Mutations of an antibody Fv against phosphoribosyl-AMP cyclohydrolase

A helical tyrosine, immediately followed by a glutamate, marks the site studied here on phosphoribosyl-AMP cyclohydrolase from Candidatus Altiarchaeales archaeon HGW-Altiarchaeales-1. The sequence shown may be only one domain of the protein. All structures here, and every gain, loss or tie, are estimated by computation rather than measured.

Target: MLKKRKIDNFDLYTVIAQDYKTNEILMVAYANDEAIIKTYETGKVYYFSTSRKQLWLKGETSGHFQYVKEIYIDCDGDVILYKIEQIGAACHTGNRSCFFRKIE

Starting antibody: VH: EVQLQQSGPELVKPGASVKMSCKASGYNLGKDLFHWNKQSHGKSLEWIGYILMVFEIAGYNHKFKGKATLTVDKSSSTAYMDVRTLTSEDSAVYYCGRRTKRGESYWGQGTTLTVSS VL: DVLMTQTPLSLPVSLGDQASISCRSSQTLSDDNGDAYLEWYLQKPGQSPKLLIYKTSQRFSGVPDRFSGSGSGTDFTLKISRVEAEDLGVYYCFQRYGDVPTFGGGTKLEIK

Here is the predicted structure of the unmutated complex.
């Protein structure tokens, strides 16, 4: 049902995090099977960092955790959507959303 | 009330494979995480892995990768564990369990596996 | 993997005694929010393990209040204020914070 894609030589799921109240798109990241399972088990969002080659609990250092409210998949199973409660900023830059640079 | 009914005892020869089942009943079963544990006679428990029924995604203890395979059947709310290339060290009671989002954990009655020539 | 060390291995008691079981982990079980992912199970003879305590101190539904859990970081304790016959069996601590969830070796609570 869910489909992985090769990202930096890893087979990963694409994940979109969306604010559950405002519907703001906060960030896009990747997850392996372990990240999906730990997210489901704990209610806190985990990702997989290709640069660090390891599991990543979002907010583990900053306290800016993401708490899962709803989970969706797209029609083809290519992308997972987490509707979340975002504590603080989603982006390491300090912005609420990683999508803060407007082009048009 | 959550109930987990595991398949009956198995007596098998070394080198064979066995597939055991764990049928769940109750509300919203497709949203739960199923887990499996091994208990050798007189010893503590070892976590084998878990499977998320809604996505059919399994995670394994590295000690059991290639030894155990976890699957689910959503239509019957049944989790399965296949253990392959059996040796006497695989003789144990195998428990399935179900974990809720609150962190509560419910266990089946266990399936006894005896591997003997 | 996180090593879970339980003490004592055997705990003989008289009915009505207080009992205390210790569990120490080789790594912290607490996340940055202070949540500790430590559980306690009781396995009575011939039965499957039953959850008693989760998140260190939260009693599972139907568990009597004579059971209490405490601890943080690497050191955790299960206390039974007045041991009853139905409490006899093997107690296991269990962590599910690390990459591989692991059990302690067990503590047998038995009549002396």
């Amino acid at each position: 049902m869910l489909k992985k894609r090769k990202i930096d030589n890893f087979d990963l799921y694409t994940v979109i995090a969306q604010d559950y109240k405002t519907n703001e798109i906060l960030m896009v990241a990747y997850a392996n099977d372990e990240a999906i399972i730990k997210t489901y088990e704990t209610g806190k969002v985990y990702y997989f960092s290709t640069s660090r080659k390891q599991l990543w609990l979002k907010g583990e250092t900053s306290g800016h955790f993401q708490y899962v409210k709803e989970i969706y998949i797209d029609c083809d199973g290519d992308v997972i959507l987490y509707k979340i409660e975002q504590i603080g900023a989603a982006c390491h830059t300090g912005n609420r959303s990683c999508f803060f640079r407007k082009i048009e | 009330e959550v109930q987990l009914q595991q398949s009956g005892p198995e007596l098998v020869k070394p080198g064979a494979s066995v597939k055991m089942s764990c049928k769940a009943s109750g509300y919203n079963l497709g949203k739960d995480l199923f887990h499996w544990n091994k208990q050798s006679h007189g010893k503590s428990l070892e976590w084998i892995g878990y499977i998320l029924m809604v996505f059919e995604i399994a995670g394994y203890n590295h000690k059991f990768k290639g030894k155990a395979t976890l699957t689910v059947d959503k239509s019957s709310s049944t989790a399965y564990m296949d253990v392959r290339t059996l040796t006497s060290e695989d003789s144990a009671v195998y428990y399935c369990g179900r974990r809720t989002k609150r962190g509560e954990s419910y266990w089946g009655q266990g399936t006894t596996l005896t591997v003997s020539s | 993997d996180v090593l879970m060390t339980q003490t004592p291995l055997s705990l003989p008691v008289s009915l009505g005694d207080q009992a205390s079981i210790s569990c120490r982990s080789s790594q912290t079980l607490s996340d940055d929010n202070g949540d500790a992912y430590l559980e306690w199970y009781l396995q009575k003879p011939g039965q499957s393990p039953k959850l008693l305590i989760y998140k260190t101190s939260q009693r599972f539904s139907g568990v009597p209040d004579r059971f209490s859990g405490s601890g943080s970081g690497t050191d955790f304790t299960l206390k039974i204020s007045r041991v009853e016959a139905e409490d006899l069996g093997v107690y296991y601590c269990f962590q599910r914070y690390g990459d591989v969830p692991t059990f302690g070796g067990g503590t047998k609570l038995e009549i002396k």

Numbering runs sequentially along each chain, and residues marked heavy or light belong to the antibody. Initially, the heavy chain lies against target Ile37, Tyr40 and Glu41 on the helix and reaches a hydrophobic patch around target Ile71. Light CDR-L1 meets target Lys44 and Phe65. Each variant is compared with the parent sequence, the best design up to that point.

1. Heavy Ile57Lys is combined with light Arg96Tyr/Asp99Gly. Heavy Ile57 rests against target Tyr13, Asp33, Ile36 and Ile37, light Arg96 forms a salt bridge with target Glu41, and light Asp99 lies near the like charge of target Glu34. The variant ranks lower. Its pose is too uncertain to interpret, although a lysine among isoleucines is a plausible liability.

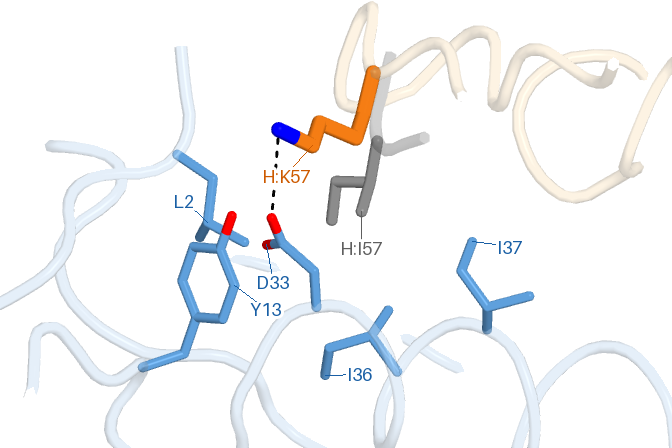
Heavy Ile57Lys near target Tyr13, Asp33, Ile36 and Ile37, with the old side chain gray, the new one orange and target residues blue. Only one of the repeated predictions is pictured each time, with dashes for its possible hydrogen bonds; a bond that most other predictions lack is treated as absent in the text.

2. Light Asp31Glu/Asp32Lys alters neighbors in CDR-L1, where Asp31 pairs with target Lys44 and Asp32 only grazes target Glu60. The predicted effect is strongly positive, and this becomes the parent sequence. The longer light Glu31 keeps the salt bridge and reaches target Leu57, while light Lys32 lies against target Glu60. Light Asn33, Tyr37 and Tyr97 also gain contacts. Extra reach and a charge complementary to the target loop probably help, though their shares cannot be separated.

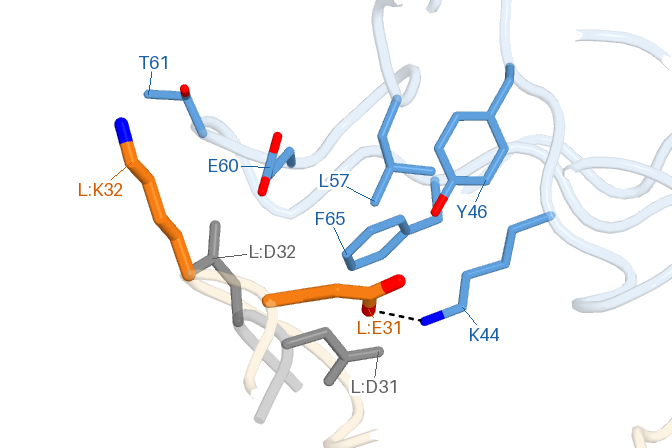
Light Asp31Glu/Asp32Lys with target Lys44, Leu57 and Glu60.

3. Heavy Asp32Val replaces a residue with no stable target contact, and light Tyr37Phe removes the hydroxyl from a ring touching target Thr42. The variant scores below the parent sequence. The ring stays in contact and the valine brushes target Tyr40, but light Glu31 loses its salt bridge and light Lys32 leaves target Glu60. A shift of CDR-L1 may be responsible.

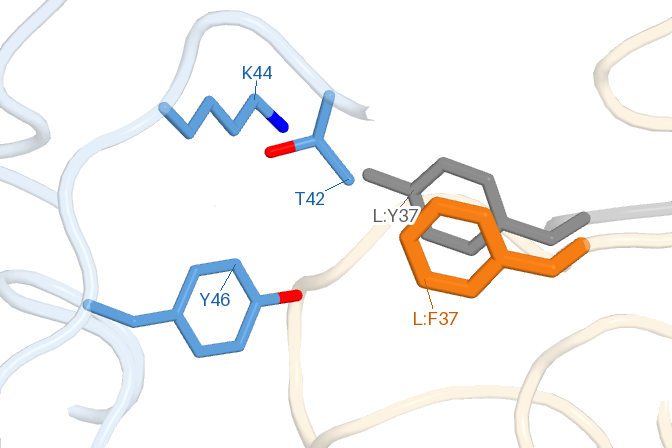
Light Tyr37Phe with target Thr42, Lys44 and Tyr46.

4. Heavy Leu33Tyr/Tyr50Asn changes residues that both cover target Ile37, the leucine also touching target Glu41. The predicted effect is negative. Both new side chains engage Glu41, the asparagine through a hydrogen bond, and neither covers Ile37. That polar bond apparently does not repay the lost nonpolar contact and a looser hold of CDR-L1 on target Glu60.

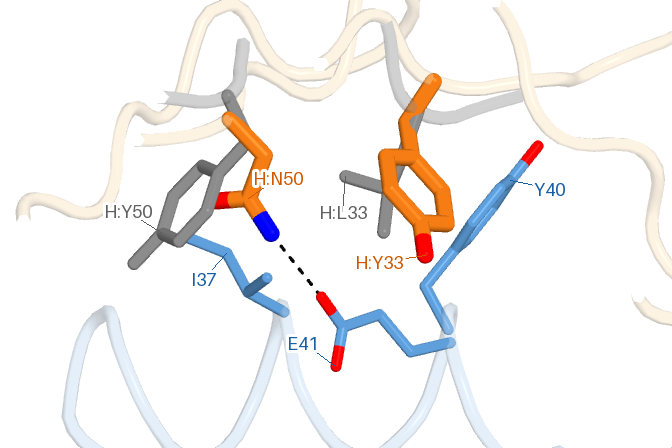
Heavy Leu33Tyr/Tyr50Asn with target Ile37, Tyr40 and Glu41.

5. Heavy Lys101Arg and light Arg96Lys each exchange one basic residue for another. The heavy lysine skims target Tyr40 and its surroundings, and the light arginine now only brushes target Lys38 and Glu41. The pair is predicted to be neutral and is not retained. Heavy Arg101 lies against Tyr40 and hydrogen-bonds to the backbone of target Val68 and Lys69, while light Lys96 remains marginal. The added contacts bring no evident benefit.

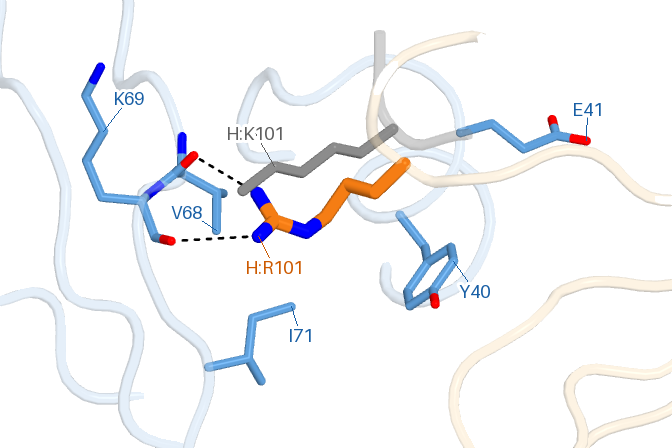
Heavy Lys101Arg with target Tyr40, Val68 and Lys69.

6. Heavy Phe55Val/Thr100Tyr accompanies light Asp35Gln. Heavy Phe55 fills the patch of target Leu2, Ile36, Ile71 and Ile73, heavy Thr100 grazes target Tyr40 and Glu41, and light Asp35 pairs with target Lys44. The variant ranks far lower. Valine reaches only Leu2, and the new tyrosine and glutamine find no lasting partner. Vacating the hydrophobic patch is a likely cost, compounded perhaps by the lost salt bridge.

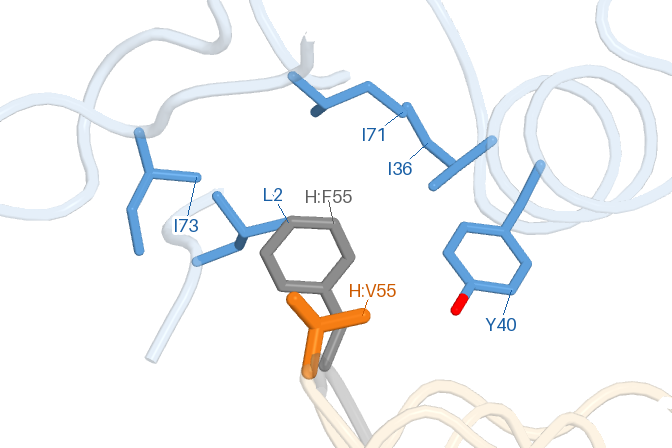
Heavy Phe55Val with target Leu2, Ile36, Ile71 and Ile73.

7. Heavy Leu33Val/Lys101Pro and light Asp35Ser alter, respectively, the contact with target Ile37 and Glu41, a glancing approach to target Tyr40, and a salt bridge to target Lys44. The variant scores about level with the parent sequence, which stays. Valine keeps only Glu41, proline settles against Tyr40, and serine makes no persistent contact. Either the proline offsets the losses or they are small, perhaps because light Glu31 still pairs with Lys44.

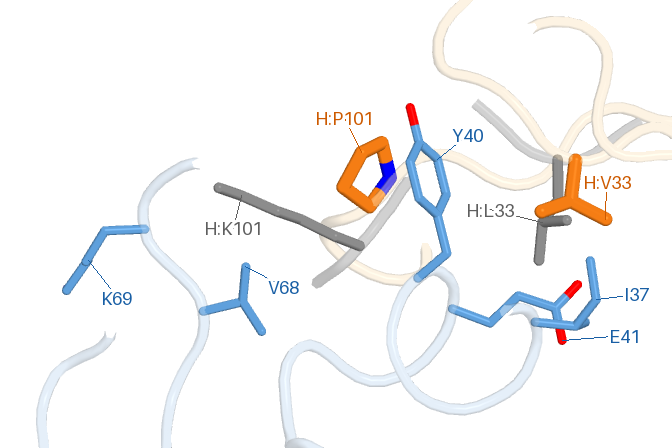
Heavy Leu33Val/Lys101Pro with target Ile37, Tyr40 and Glu41.

8. Light Gly34Leu/Tyr37His changes a glycine lying loosely by target Lys44 and Phe65, and the ring on target Thr42. The combination is predicted to be strongly deleterious. Leucine gains nothing, histidine leaves Thr42, and light Glu31 loses both target Lys44 and Leu57. The loop may need the backbone freedom of glycine, the larger ring, or both.

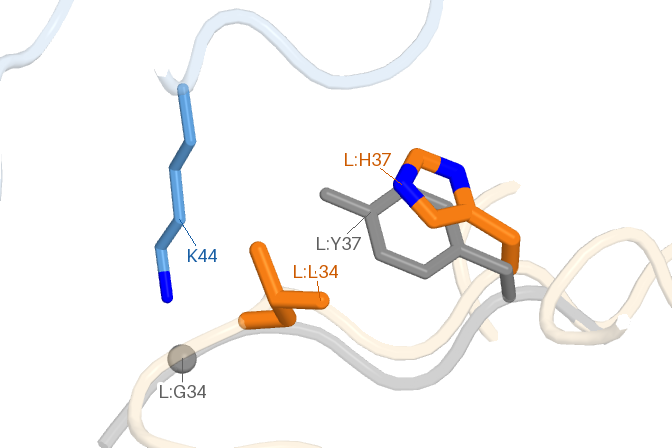
Light Gly34Leu/Tyr37His near target Lys44, with the old binder superposed on the new pose.

9. Heavy Ile57Val shortens a side chain touching target Asp33, Ile36 and Ile37, while light Arg96Lys replaces a weak contact with target Lys38 and Glu41. The variant ranks lower. Valine gives up Ile36, and lysine forms a salt bridge with Glu41. CDR-L1 also rearranges, with light Lys32 and Asn33 releasing target Glu60. With gains and losses so mixed, the cause is unclear.

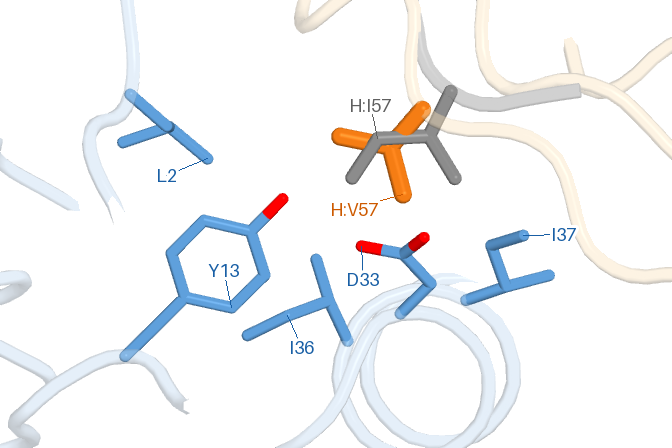
Heavy Ile57Val with target Asp33, Ile36 and Ile37.

10. Heavy Leu33His/Lys101Asn is joined by light Tyr97Trp. Heavy Leu33 touches target Ile37 and Glu41, heavy Lys101 lies loosely near target Tyr40, and the backbone of light Tyr97 hydrogen-bonds to target Lys38. The predicted effect is strongly negative. No reliable pose emerges, so contacts cannot explain the result.

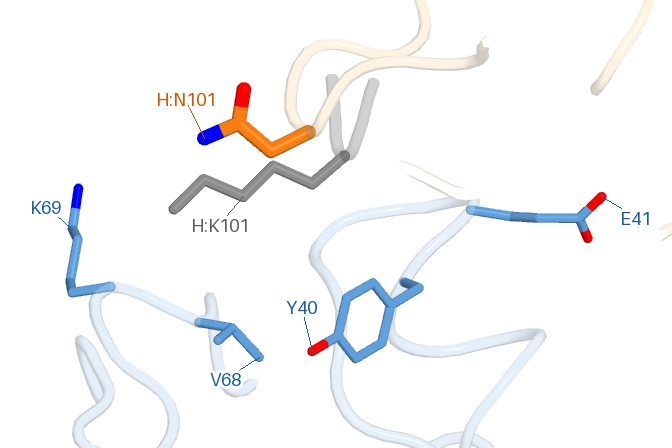
Heavy Lys101Asn near target Tyr40, Glu41, Val68 and Lys69, with the variant superposed on the earlier design's pose.

11. Heavy Arg102Leu changes a residue without a regular target partner, and light Asn33Thr one that hydrogen-bonds to the backbone of target Glu60 and Thr61. The variant scores below the parent sequence. Leucine makes no stable contact either, threonine rests on target Phe65, and light Lys32 loses Glu60. Threonine may be too short to secure the backbone of this target loop.

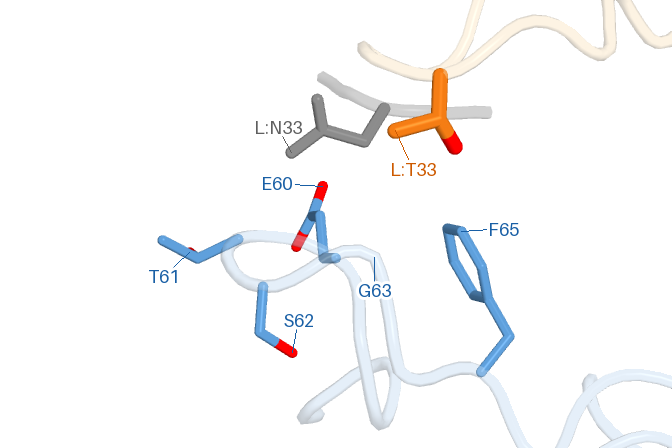
Light Asn33Thr with target Glu60, Thr61 and Phe65.

12. Heavy Lys101Arg returns with light Asp99Val/Pro101His. The lysine skims target Tyr40, the aspartate sits near target Glu34, and the proline has no steady partner. The variant ranks higher and becomes the parent sequence. Arginine lies against Tyr40, valine contacts Glu34, and histidine approaches target Lys38 and Glu41. Since the arginine appeared in neutral variant 5, relief of the repulsion at Glu34 is an attractive explanation, though it is not isolated.

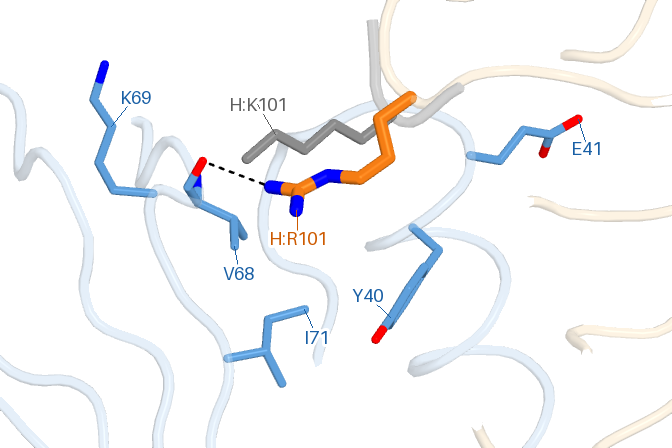
Heavy Lys101Arg with target Tyr40, Glu41 and Val68.

13. Heavy Asp32Val/Leu33Val is combined with light Tyr37Phe. Heavy Asp32 makes no lasting contact, heavy Leu33 touches target Ile37 and Glu41, and light Tyr37 meets target Thr42. The set is predicted to be deleterious. Heavy Val33 trades Ile37 for target Tyr40, and the ring keeps Thr42. As in variant 3, light Glu31 loses its salt bridge to target Lys44, suggesting that the shared mutations unsettle CDR-L1.

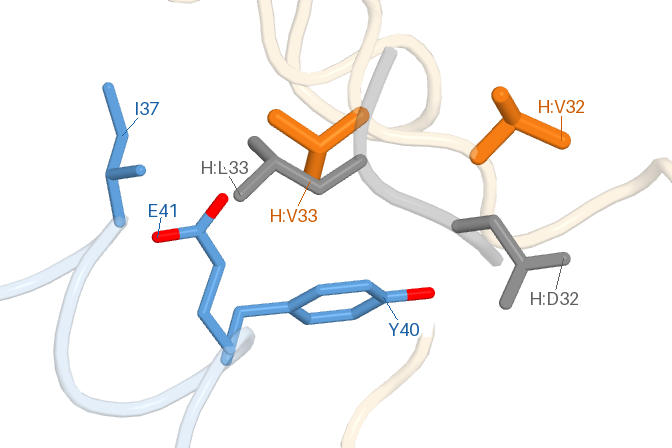
Heavy Asp32Val/Leu33Val with target Ile37, Tyr40 and Glu41.

14. Heavy Ile57Val is paired with light Asn33Arg/Arg96Ala. Heavy Ile57 touches target Tyr13, Asp33, Ile36 and Ile37, and light Asn33 bonds to the backbone of target Glu60 and Thr61. Light Arg96 currently forms a salt bridge with target Glu41. The predicted effect is positive, giving a new parent sequence. Light Arg33 keeps the bond to Thr61 and stretches along target Ser62, Gly63 and Phe65. Valine retains only Asp33 and Ile37, while alanine loses the salt bridge but keeps a backbone bond to target Lys38. Broader coverage of the loop plausibly outweighs these losses.

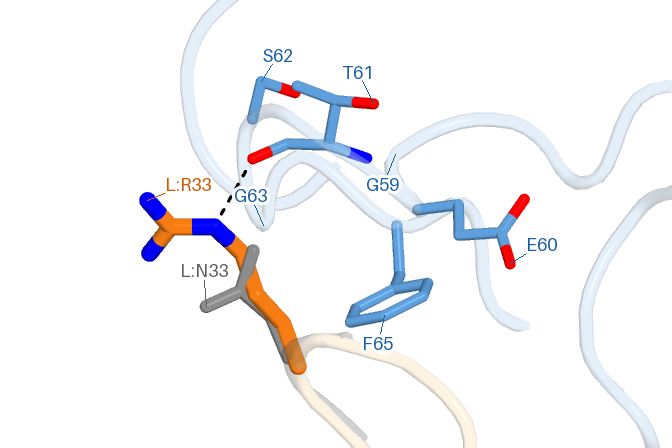
Light Asn33Arg with target Thr61, Ser62, Gly63 and Phe65.

15. Heavy Ser105Phe enlarges a residue with no stable target contact, alongside light Tyr37Phe at target Thr42. The variant ranks lower. Heavy Phe105 finds no partner and light Phe37 keeps Thr42, so the contacts offer no explanation. Still, light Tyr37Phe has now accompanied a decline in different settings, suggesting a role for the hydroxyl.

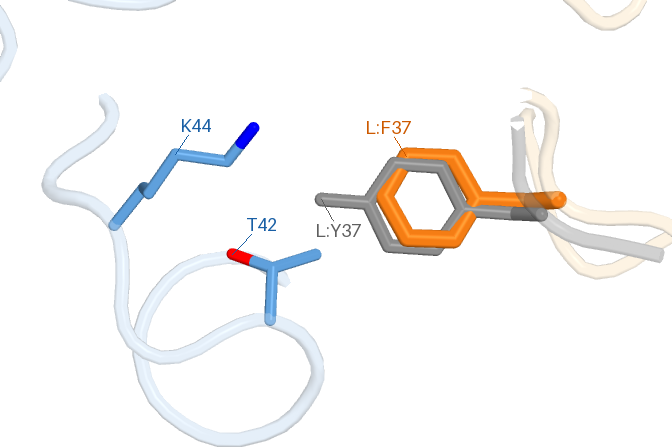
Light Tyr37Phe with target Thr42 and Lys44.

16. Heavy Val54Ile/Phe55Leu joins light Tyr37Phe. Heavy Val54 now lacks a steady contact, heavy Phe55 occupies the hydrophobic patch, and light Tyr37 touches target Thr42. The variant scores far below the parent sequence. Isoleucine gains target Tyr40 and the light ring adds target Lys38, but leucine holds only target Leu2, as valine did in variant 6. Several light-chain polar bonds also disappear. Smaller aliphatic groups seem unable to span the patch.

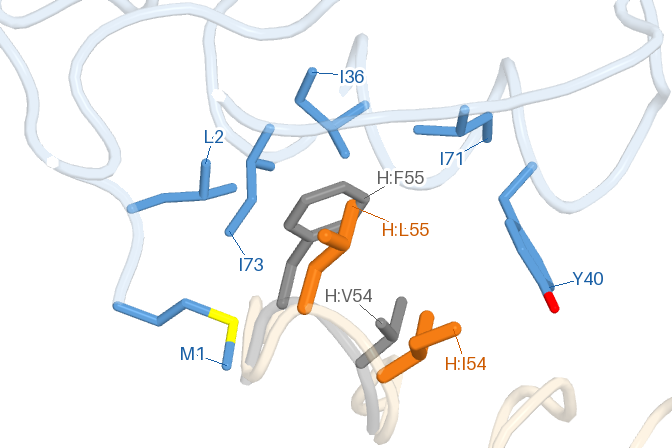
Heavy Val54Ile/Phe55Leu with target Leu2, Ile36, Tyr40, Ile71 and Ile73.

17. Heavy Leu52Val and light Tyr37Leu shrink the side chains against target Tyr40 and Thr42, respectively. The pair is predicted to be strongly deleterious. Valine keeps Tyr40 and adds target Ile37, but leucine scarcely reaches Thr42. Light Gly98 and His101 lose hydrogen bonds to target Lys38 and Glu41. The missing ring is the likelier cause, perhaps because it helps seat the light chain on the helix.

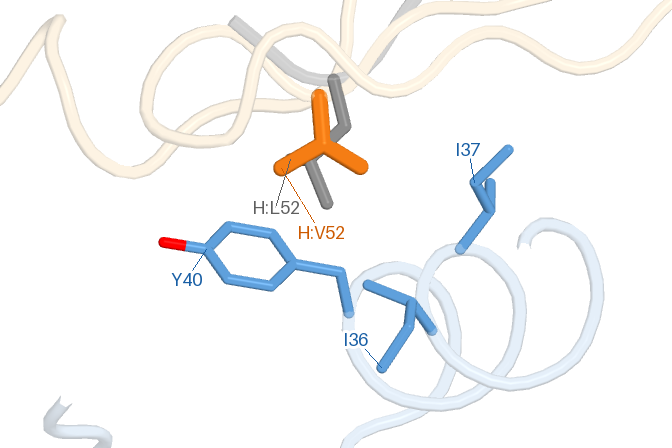
Heavy Leu52Val with target Ile36, Ile37 and Tyr40.

The best design overall is variant 14, which ranks far above the starting antibody and has a confidently modelled interface. It carries heavy Ile57Val/Lys101Arg and light Asp31Glu/Asp32Lys/Asn33Arg/Arg96Ala/Asp99Val/Pro101His.

Final antibody: VH: EVQLQQSGPELVKPGASVKMSCKASGYNLGKDLFHWNKQSHGKSLEWIGYILMVFEVAGYNHKFKGKATLTVDKSSSTAYMDVRTLTSEDSAVYYCGRRTRRGESYWGQGTTLTVSS VL: DVLMTQTPLSLPVSLGDQASISCRSSQTLSEKRGDAYLEWYLQKPGQSPKLLIYKTSQRFSGVPDRFSGSGSGTDFTLKISRVEAEDLGVYYCFQAYGVVHTFGGGTKLEIK

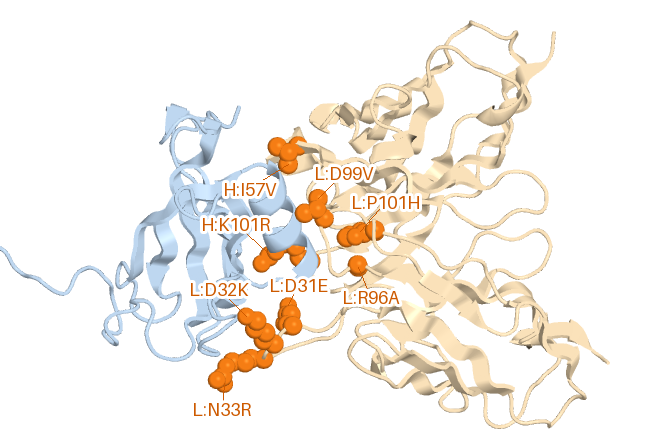
The final complex, with the target pale blue, the binder pale orange and side chains that differ from the start as orange spheres.

On the heavy chain, the predictions favor a large aromatic residue at position 55, spanning target Leu2, Ile36, Ile71 and Ile73. They also favor nonpolar cover for target Ile37 from heavy Leu33, Tyr50 and a branched residue at 57. Heavy Leu52 and Arg101 lie against target Tyr40, although position 101 appears to tolerate proline or lysine.

On the light chain, they favor glutamate at 31 for target Lys44 and Leu57, lysine at 32 near target Glu60, arginine at 33 along the loop from target Thr61 to Phe65, and tyrosine at 37 against target Thr42. Light residues 96 to 98 hold target Lys38 through their backbone, with uncharged Val99 beside target Glu34 and His101 bonded to target Glu41. The salt bridges from light positions 35 and 96 appear more dispensable.

Since every variant combines mutations, the cautions are inferences. The predictions argue against shrinking heavy Phe55, replacing light Tyr37, trading cover of target Ile37 for polar contacts, and placing acidic side chains opposite target Glu34 or Glu60.